# Reshaping a minibinder against a bacterial glutathione peroxidase

The target was a bacterial glutathione peroxidase, from a family of enzymes that reduce peroxides. The site combined a largely nonpolar helical surface with neighbouring loops.

Target sequence: MMSGVYDVSINNMEGRPIELSEYKGKVLLIVNVASRCGYTPQYKGLQALHEKYESKGLCILAFPCNDFADQEPGSEQEIREFCDSKYGVKFYVFAKIKIRGSSPHPLYGYLEALQFPVMRAEGVKAKLFQGFANMMFWLKVGRSPGVGEVQWNFHKFIISQEGEVKGHFASDCDPFNSKIITCIEQELGK

Starting binder, 64 residues: DEEKERLIKRILKAVKRFIKYLRRNGVELDREFIKDIVEIAAIFITDGGLNKEDIEALAEAASA

Co-folded model of the target and the binder:
Amino acid sequence: MMSGVYDVSINNMEGRPIELSEYKGKVLLIVNVASRCGYTPQYKGLQALHEKYESKGLCILAFPCNDFADQEPGSEQEIREFCDSKYGVKFYVFAKIKIRGSSPHPLYGYLEALQFPVMRAEGVKAKLFQGFANMMFWLKVGRSPGVGEVQWNFHKFIISQEGEVKGHFASDCDPFNSKIITCIEQELGK
Amino acid sequence: DEEKERLIKRILKAVKRFIKYLRRNGVELDREFIKDIVEIAAIFITDGGLNKEDIEALAEAASA
């Protein structure tokens, strides 16, 4: 049983374990990423968030994941080269992890078990996106997604300076969406 | 090329499946909705490479 986010160990791109407790006191933005997704351009917005808030205590932790339509097939070396060359990424990118299936990484097992409500973009197009995402999830998994489950690439979790989950945002919620910015600034302002 | 053609077929198949689901649930679909659905499906199936003509052709094929 996982008792908190800081009890989690994650692997850097070289395969070395890192304890999330090393990030105590930072506001964390945890995001599952992919290099071959229609939302891969969100790396640009994530980098801009890093530039704007890193000195104020935001730490972005990106986790490559191949579980959503096989859109992150490359090795850790290839992923690092892509992030550096295409988007100039300066935030932390970790070793590839699993989220779906029988053996999800403990970090995402913990985050999903909280059943934190997912915040979504607004409007008719966002509703169509959600319906389509539900269909794609059903086709692969054979059931509807549960509350708080990661449905696709580029889901974001915001973690307080004390390790408490404060937000979960769906794929179509752009990094500079007002809901994300409000959450970040509220947690940094404590 | 052959890879783009395969992606277009996958997108069309997924779009038609979603349209069928929406119609069974009483949702009325105009051409703009079908174009939005095509754009959304492309997010799930490809990392880009569809131009405006591709989107229009897919929307037309999905409307048939």

The binder's first two helices faced the target's helical stretch from Val124 to Leu139 and approached its Gly38, Tyr39, Gln71 and Trp152. Every structure here was computed, and every verdict on binding was a prediction from a modelled interface, not a measurement. Each round made replacements in the incumbent, the best binder up to that point.

## Round 1: arginine in place of Ile43

The binder's Ile43, on helix 2, lay against the target's Gly38 and Tyr39, with a main-chain hydrogen bond to Gly38. With arginine there, predicted binding fell sharply. The variant could not be placed reliably and was dropped. A long, charged side chain probably suited this close approach poorly.

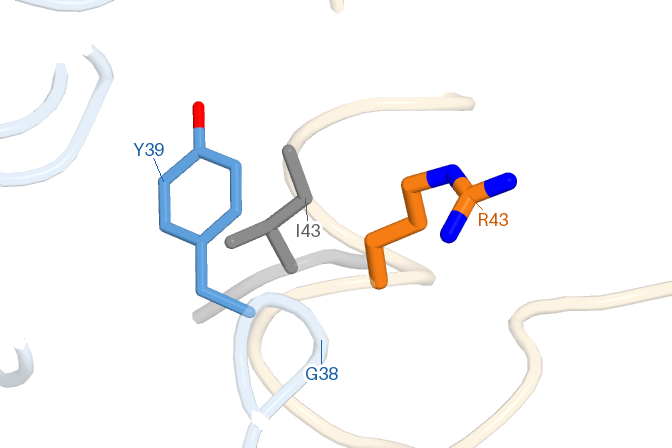
Arginine in place of Ile43, overlaid on the earlier pose near Gly38 and Tyr39, with the old side chain gray, the new orange and target residues blue. Dashes in these pictures mark polar contacts in a single prediction; the description keeps to bonds found in a majority of the models.

## Round 2: lysine in place of Glu32, leucine in place of Ile43, glycine in place of Thr46

Glu32 had no consistent partner, while Ile43 and the loop residue Thr46 both hydrogen-bonded to the main chain of the target's Gly38. With these replacements, the complex was expected to be about as stable as before, so the incumbent stayed. Lys32 found no partner, Leu43 reproduced the isoleucine's contacts, and Gly46 added a backbone bond to the target's Gln71. Gains and losses elsewhere may have cancelled.

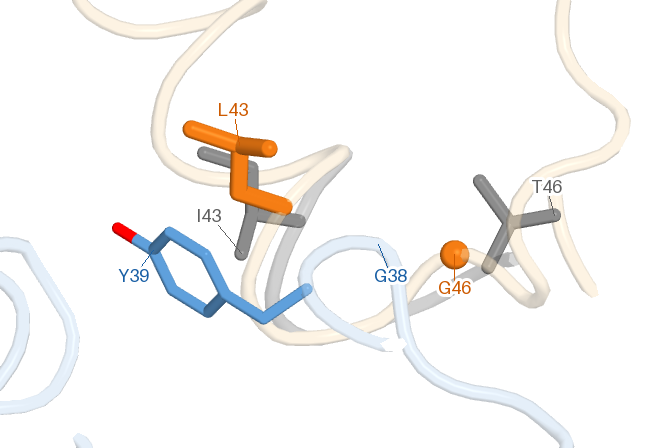
Leucine in place of Ile43 and glycine in place of Thr46, beside the target's Gly38 and Tyr39.

## Round 3: tryptophan in place of Phe18, glutamine in place of Ile40, glycine in place of Ala41

All three original residues touched the target's Phe132; Phe18 also met Gly131 and Met135, and Ile40 met Leu128 and Phe129. Against the incumbent, this variant was predicted to bind far worse and was discarded. No dependable pose emerged. Added bulk, buried polarity or a helix loosened by glycine could each have been responsible.

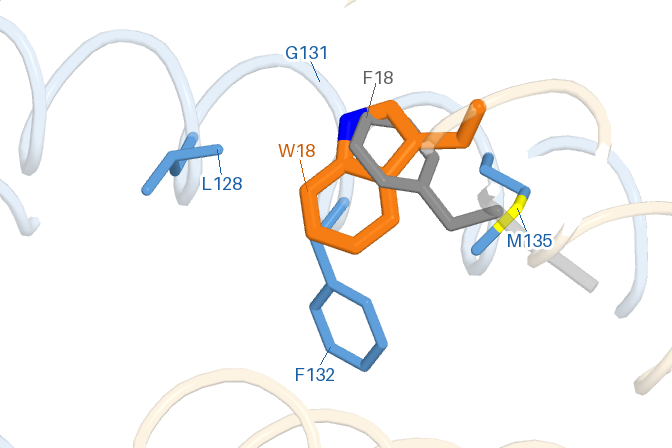
Tryptophan in place of Phe18, with the target's Leu128, Gly131, Phe132 and Met135.

## Round 4: threonine in place of Phe44

Phe44, late in helix 2, nestled among the target's Phe129, Phe132, Ala133, Met136 and Trp152 and made a backbone bond to Gln71. Modelled binding moved steeply downward, and phenylalanine stayed. Threonine gained a backbone bond to Trp152 but lost Phe129, Ala133 and Met136, while the binder's Arg17 and Phe33 also lost contacts. It was probably too short and polar for this hydrophobic pocket.

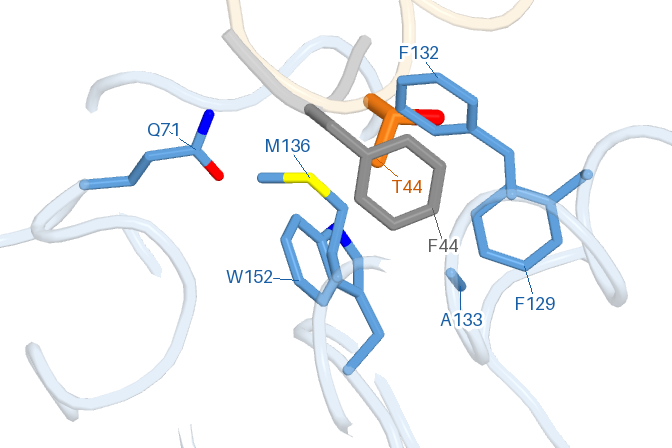
Threonine in place of Phe44, among the target's Gln71, Phe129, Phe132, Ala133, Met136 and Trp152.

## Round 5: histidine in place of Arg17, valine in place of Ile40 and Phe44

Arg17 rested on the target's Met135 and Leu139, Ile40 on Leu128, Phe129 and Phe132, and Phe44 in the pocket. Given these replacements, the complex was predicted to be less stable, and none was kept. His17 and Val40 retained their partners, but Val44 fell short of Ala133 and Met136. An underfilled pocket was one plausible cause, though the binder's Asp36 also lost its salt bridge to Lys125.

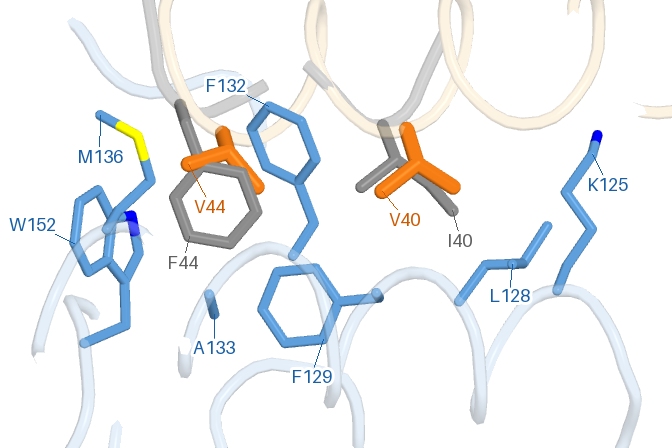
Valine in place of Phe44 and Ile40, near the target's Leu128, Phe129, Phe132 and Trp152.

## Round 6: glutamate in place of Ala14

Ala14, on helix 1, only grazed the target's Phe132 and Met135. The variant was predicted to bind better than the incumbent and replaced it. Glutamate extended that light contact to Met136 and Leu139, while the binder's Asp36 lost its salt bridge. These contacts did not readily explain the gain.

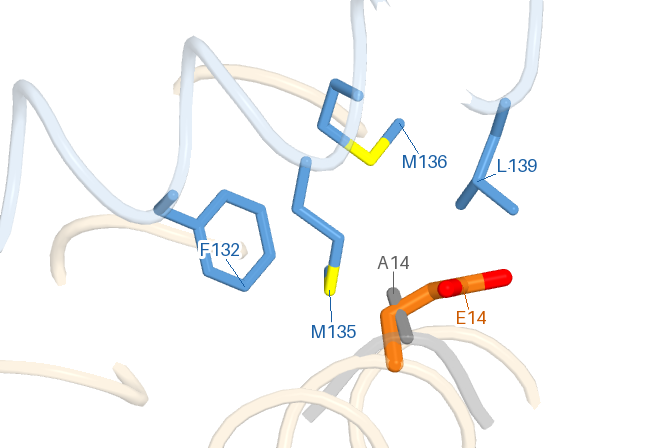
Glutamate in place of Ala14, facing the target's Phe132, Met135, Met136 and Leu139.

## Round 7: leucine in place of Ile43 and Ile45, methionine in place of Phe44

Ile43 sat against the target's Gly38 and Tyr39, Phe44 occupied the pocket, and Ile45 had no regular partner. Computed binding moved upward, and all three replacements were carried forward.

Leu43 preserved its predecessor's contacts. Met44 reached Phe129, Phe132, Ala133 and Trp152, with backbone bonds to Gln71 and Trp152. Leu45 joined the interface against Phe132 and Trp152, also bonding to Gln71, and the binder's Glu14 settled against Met136. Flexible methionine may have let its neighbour share the aromatic surface, but no single replacement could be credited.

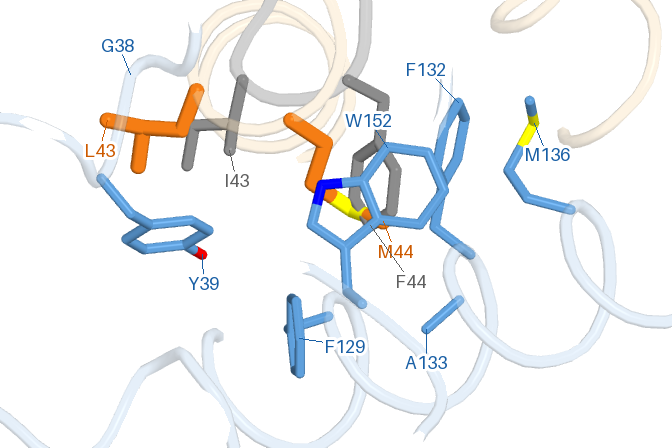
Methionine in place of Phe44 and leucine in place of Ile43, near the target's Gly38, Tyr39, Phe132 and Trp152.

## Round 8: valine in place of Glu14

Glu14 now leaned on the target's Phe132 and Met136. With valine, the modelled complex was less stable, so glutamate remained. Valine touched the same residues, although the binder's Leu45 slipped off Phe132. Its branching near the backbone, which helices tolerate less well, may have mattered more than its nonpolar character.

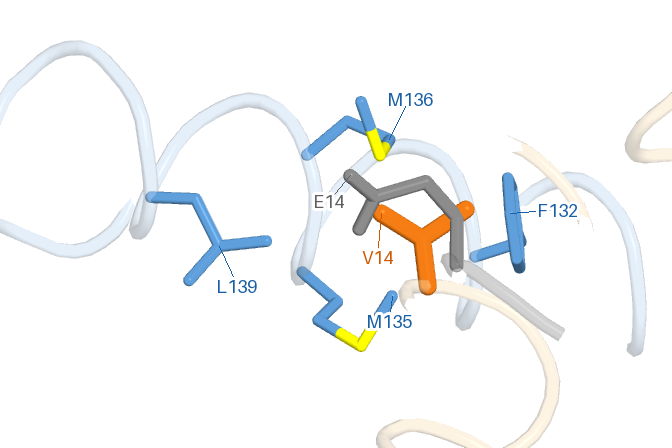
Valine in place of Glu14, with the target's Phe132, Met135, Met136 and Leu139.

## Round 9: isoleucine in place of Arg10, phenylalanine in place of Glu14, tyrosine in place of Leu45

Arg10 brushed the target's Ala69, Glu14 met Phe132 and Met136, and Leu45 met Phe132, Trp152 and Gln71. Relative to the incumbent, the variant was expected to bind much worse and was set aside. Ile10 made no lasting contact, Phe14 added Leu139, and Tyr45 traded Phe132 for Ala69 and Met136. The binder's Met44 lost its bond to Trp152. The new rings may have crowded each other around Met136.

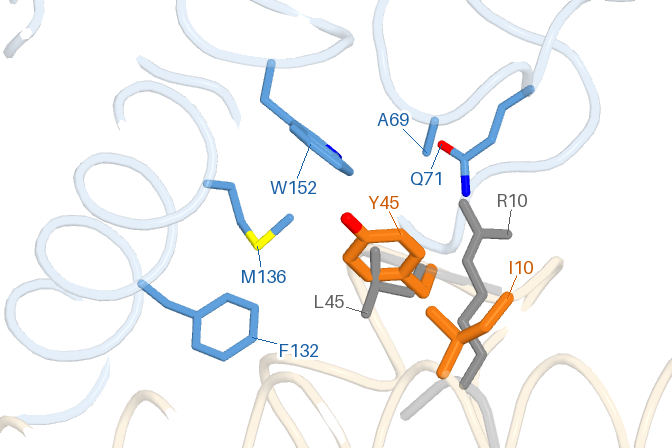
Tyrosine in place of Leu45 and isoleucine in place of Arg10, near the target's Ala69, Gln71, Met136 and Trp152.

## Round 10: alanine in place of Leu12

Leu12, on helix 1, made no sustained contact with the target. Predicted binding showed no clear shift, and the incumbent stood. Alanine likewise stayed off the interface, which probably explained the indifference.

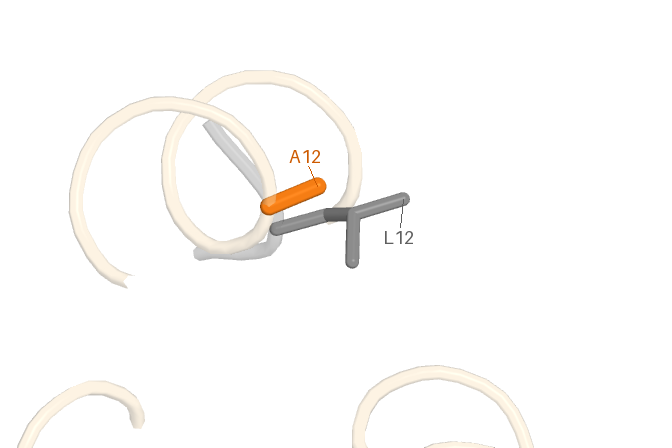
Alanine in place of Leu12, with no target residue near enough to draw.

## Round 11: serine in place of Glu14, phenylalanine in place of Arg17, proline in place of Thr46

Glu14 and Arg17 together covered the target's Phe132, Met135, Met136 and Leu139, while Thr46 bonded to Gly38. With this set, the complex was predicted to be far less stable, and it went no further. Phe17 kept its partners, but Ser14 lost Met136 and Pro46 lost the Gly38 bond. The binder's Leu45 also left Phe132 and Trp152. Proline, rigid and lacking an amide hydrogen, was a likely contributor.

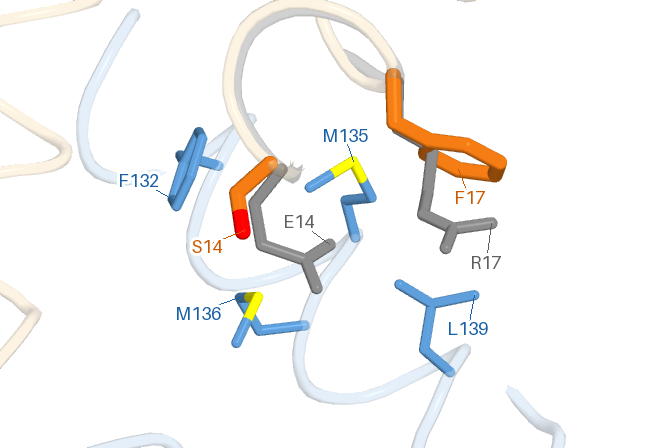
Serine in place of Glu14 and phenylalanine in place of Arg17, opposite the target's Phe132, Met135, Met136 and Leu139.

## Round 12: arginine in place of Phe33, lysine in place of Glu39, phenylalanine in place of Met44, glutamate in place of Thr46

Phe33 touched the target's Leu128, Glu39 formed a salt bridge with Lys125, Met44 filled the pocket and Thr46 bonded to Gly38. Compared with the incumbent, predicted binding was far weaker, and the set was rejected. Arg33 shifted to Val124, Glu46 kept the Gly38 bond, and Lys39 lost the salt bridge, presumably repelled by Lys125. Phe44 occupied the pocket, but the binder's Leu45 lost Phe132 and Trp152, perhaps displaced by the ring.

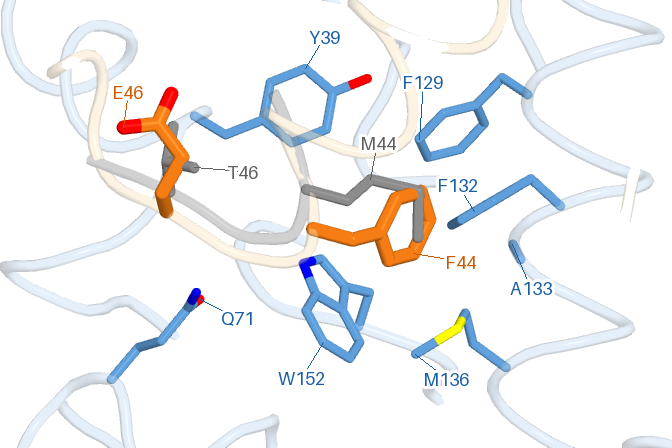
Phenylalanine in place of Met44 and glutamate in place of Thr46, near the target's Tyr39, Gln71, Phe132 and Trp152.

## Round 13: serine in place of Asp1, valine in place of Arg10 and Ile37, glutamine in place of Ala64

The terminal Asp1 and Ala64 had no steady partners, Arg10 skimmed the target's Ala69, and Ile37 touched Leu128. Computed binding stayed roughly level, leaving the incumbent unchanged. Val37 still reached Leu128 and the other new residues held no contacts, suggesting that little of importance had changed.

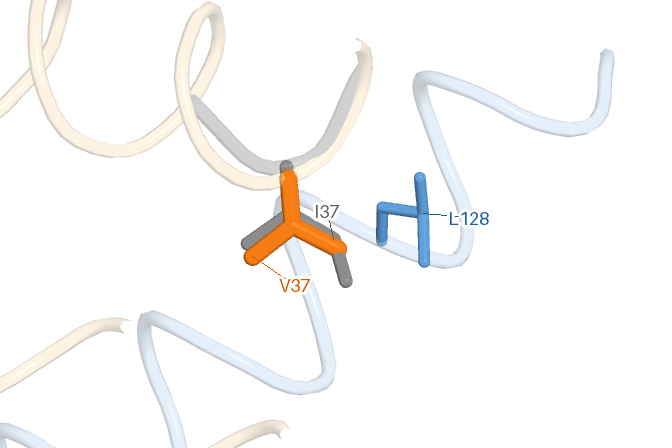
Valine in place of Ile37, beside the target's Leu128.

## Round 14: tryptophan in place of Glu14, phenylalanine in place of Ala41 and Leu43, tyrosine in place of Met44

Glu14, Ala41 and Met44 all bordered the target's Phe132, and Leu43 adjoined Gly38 and Tyr39. With these aromatics, the complex was expected to be much less stable, and they were discarded. The binder had no convincing placement, probably because so much bulk overfilled a close-fitting interface.

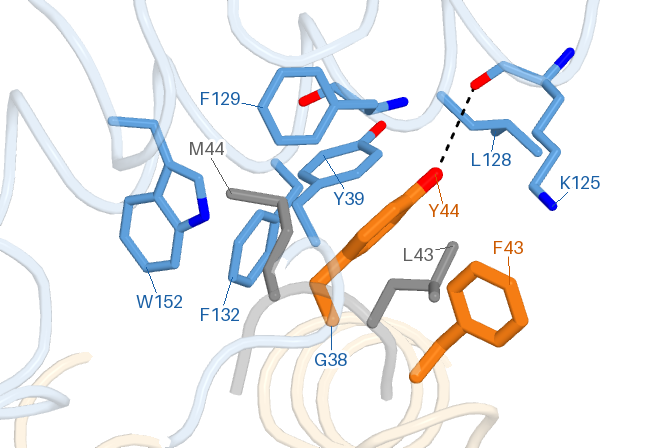
Tyrosine in place of Met44 and phenylalanine in place of Leu43, near the target's Gly38, Tyr39, Phe129, Phe132 and Trp152.

## Round 15: glycine in place of Asp36, tryptophan in place of Ile37, isoleucine in place of Met44

Asp36 was again paired with the target's Lys125 in the incumbent, Ile37 touched Leu128, and Met44 lay in the pocket. The variant was predicted to bind far worse than the incumbent, which was retained. Its position remained uncertain, so a weakened helix, an oversized tryptophan and a poorly fitting isoleucine were all possible causes.

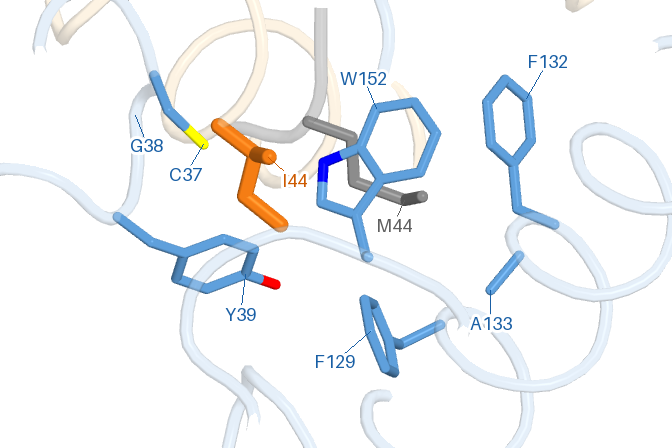
Isoleucine in place of Met44, overlaid on the earlier pose near the target's Phe129, Phe132, Ala133 and Trp152.

## Round 16: leucine in place of Ile8, isoleucine in place of Phe33 and Asp36, glycine in place of Thr46

Ile8 lay off the interface, Phe33 touched the target's Leu128, Asp36 paired with Lys125, and Thr46 bonded to Gly38. Predicted binding rose, and this variant became the incumbent.

Leu8 stayed clear of the target and Ile33 kept Leu128. Ile36 exchanged the salt bridge for packing against Lys125 and Leu128, Gly46 bonded to both Gly38 and Gln71, and the binder's Ile40 regained Phe132. Broader nonpolar contact and a more pliable loop may both have helped, though glycine had also appeared in the neutral set of round 2.

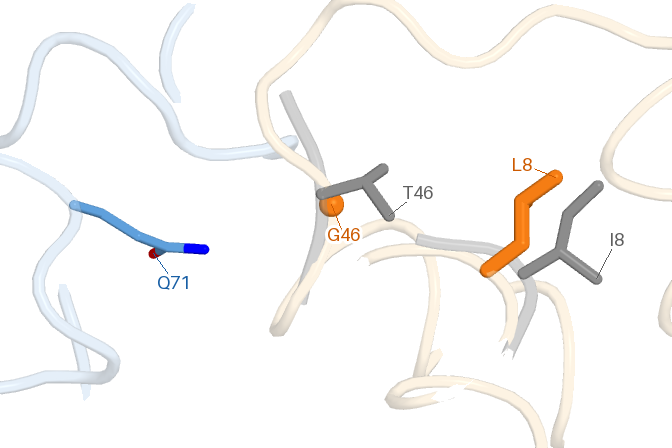
Glycine in place of Thr46 and leucine in place of Ile8, with the target's Gln71.

## The resulting binder

The best design came from round 16 and combined its replacements with those of rounds 6 and 7. Its interface was modelled with confidence, and it was predicted to bind far better than the starting binder.

Final sequence: DEEKERLLKRILKEVKRFIKYLRRNGVELDREIIKIIVEIAALMLGDGGLNKEDIEALAEAASA

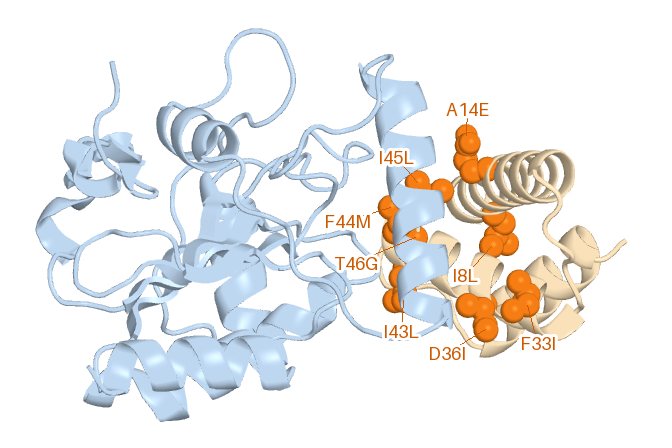
The whole final complex, with the target pale blue, the binder pale orange and side chains differing from the start as orange spheres.

## What this target wants

The predictions favored a nonpolar helix 2 face, with isoleucines at binder positions 33, 36, 37 and 40 around the target's Leu128, and a small Ala41 against Phe132. Position 44 appeared to need a long hydrophobic side chain, with methionine beside Leu45 the best combination tried. Leucine or isoleucine suited position 43, and residues 43 to 46 supplied backbone bonds to the target's Gly38, Gln71 and Trp152.

On helix 1, the predictions preferred glutamate at 14 to alanine or valine, alongside Arg17 and Phe18 over the target's Met135. The binder's Glu39 kept its salt bridge to Lys125, whereas Asp36 appeared dispensable.

The clearest things to avoid were arginine at 43 and threonine at 44. Piling aromatics around the target's Phe132, lysine at 39 and proline at 46 also accompanied poor predictions, though only in combination with other replacements.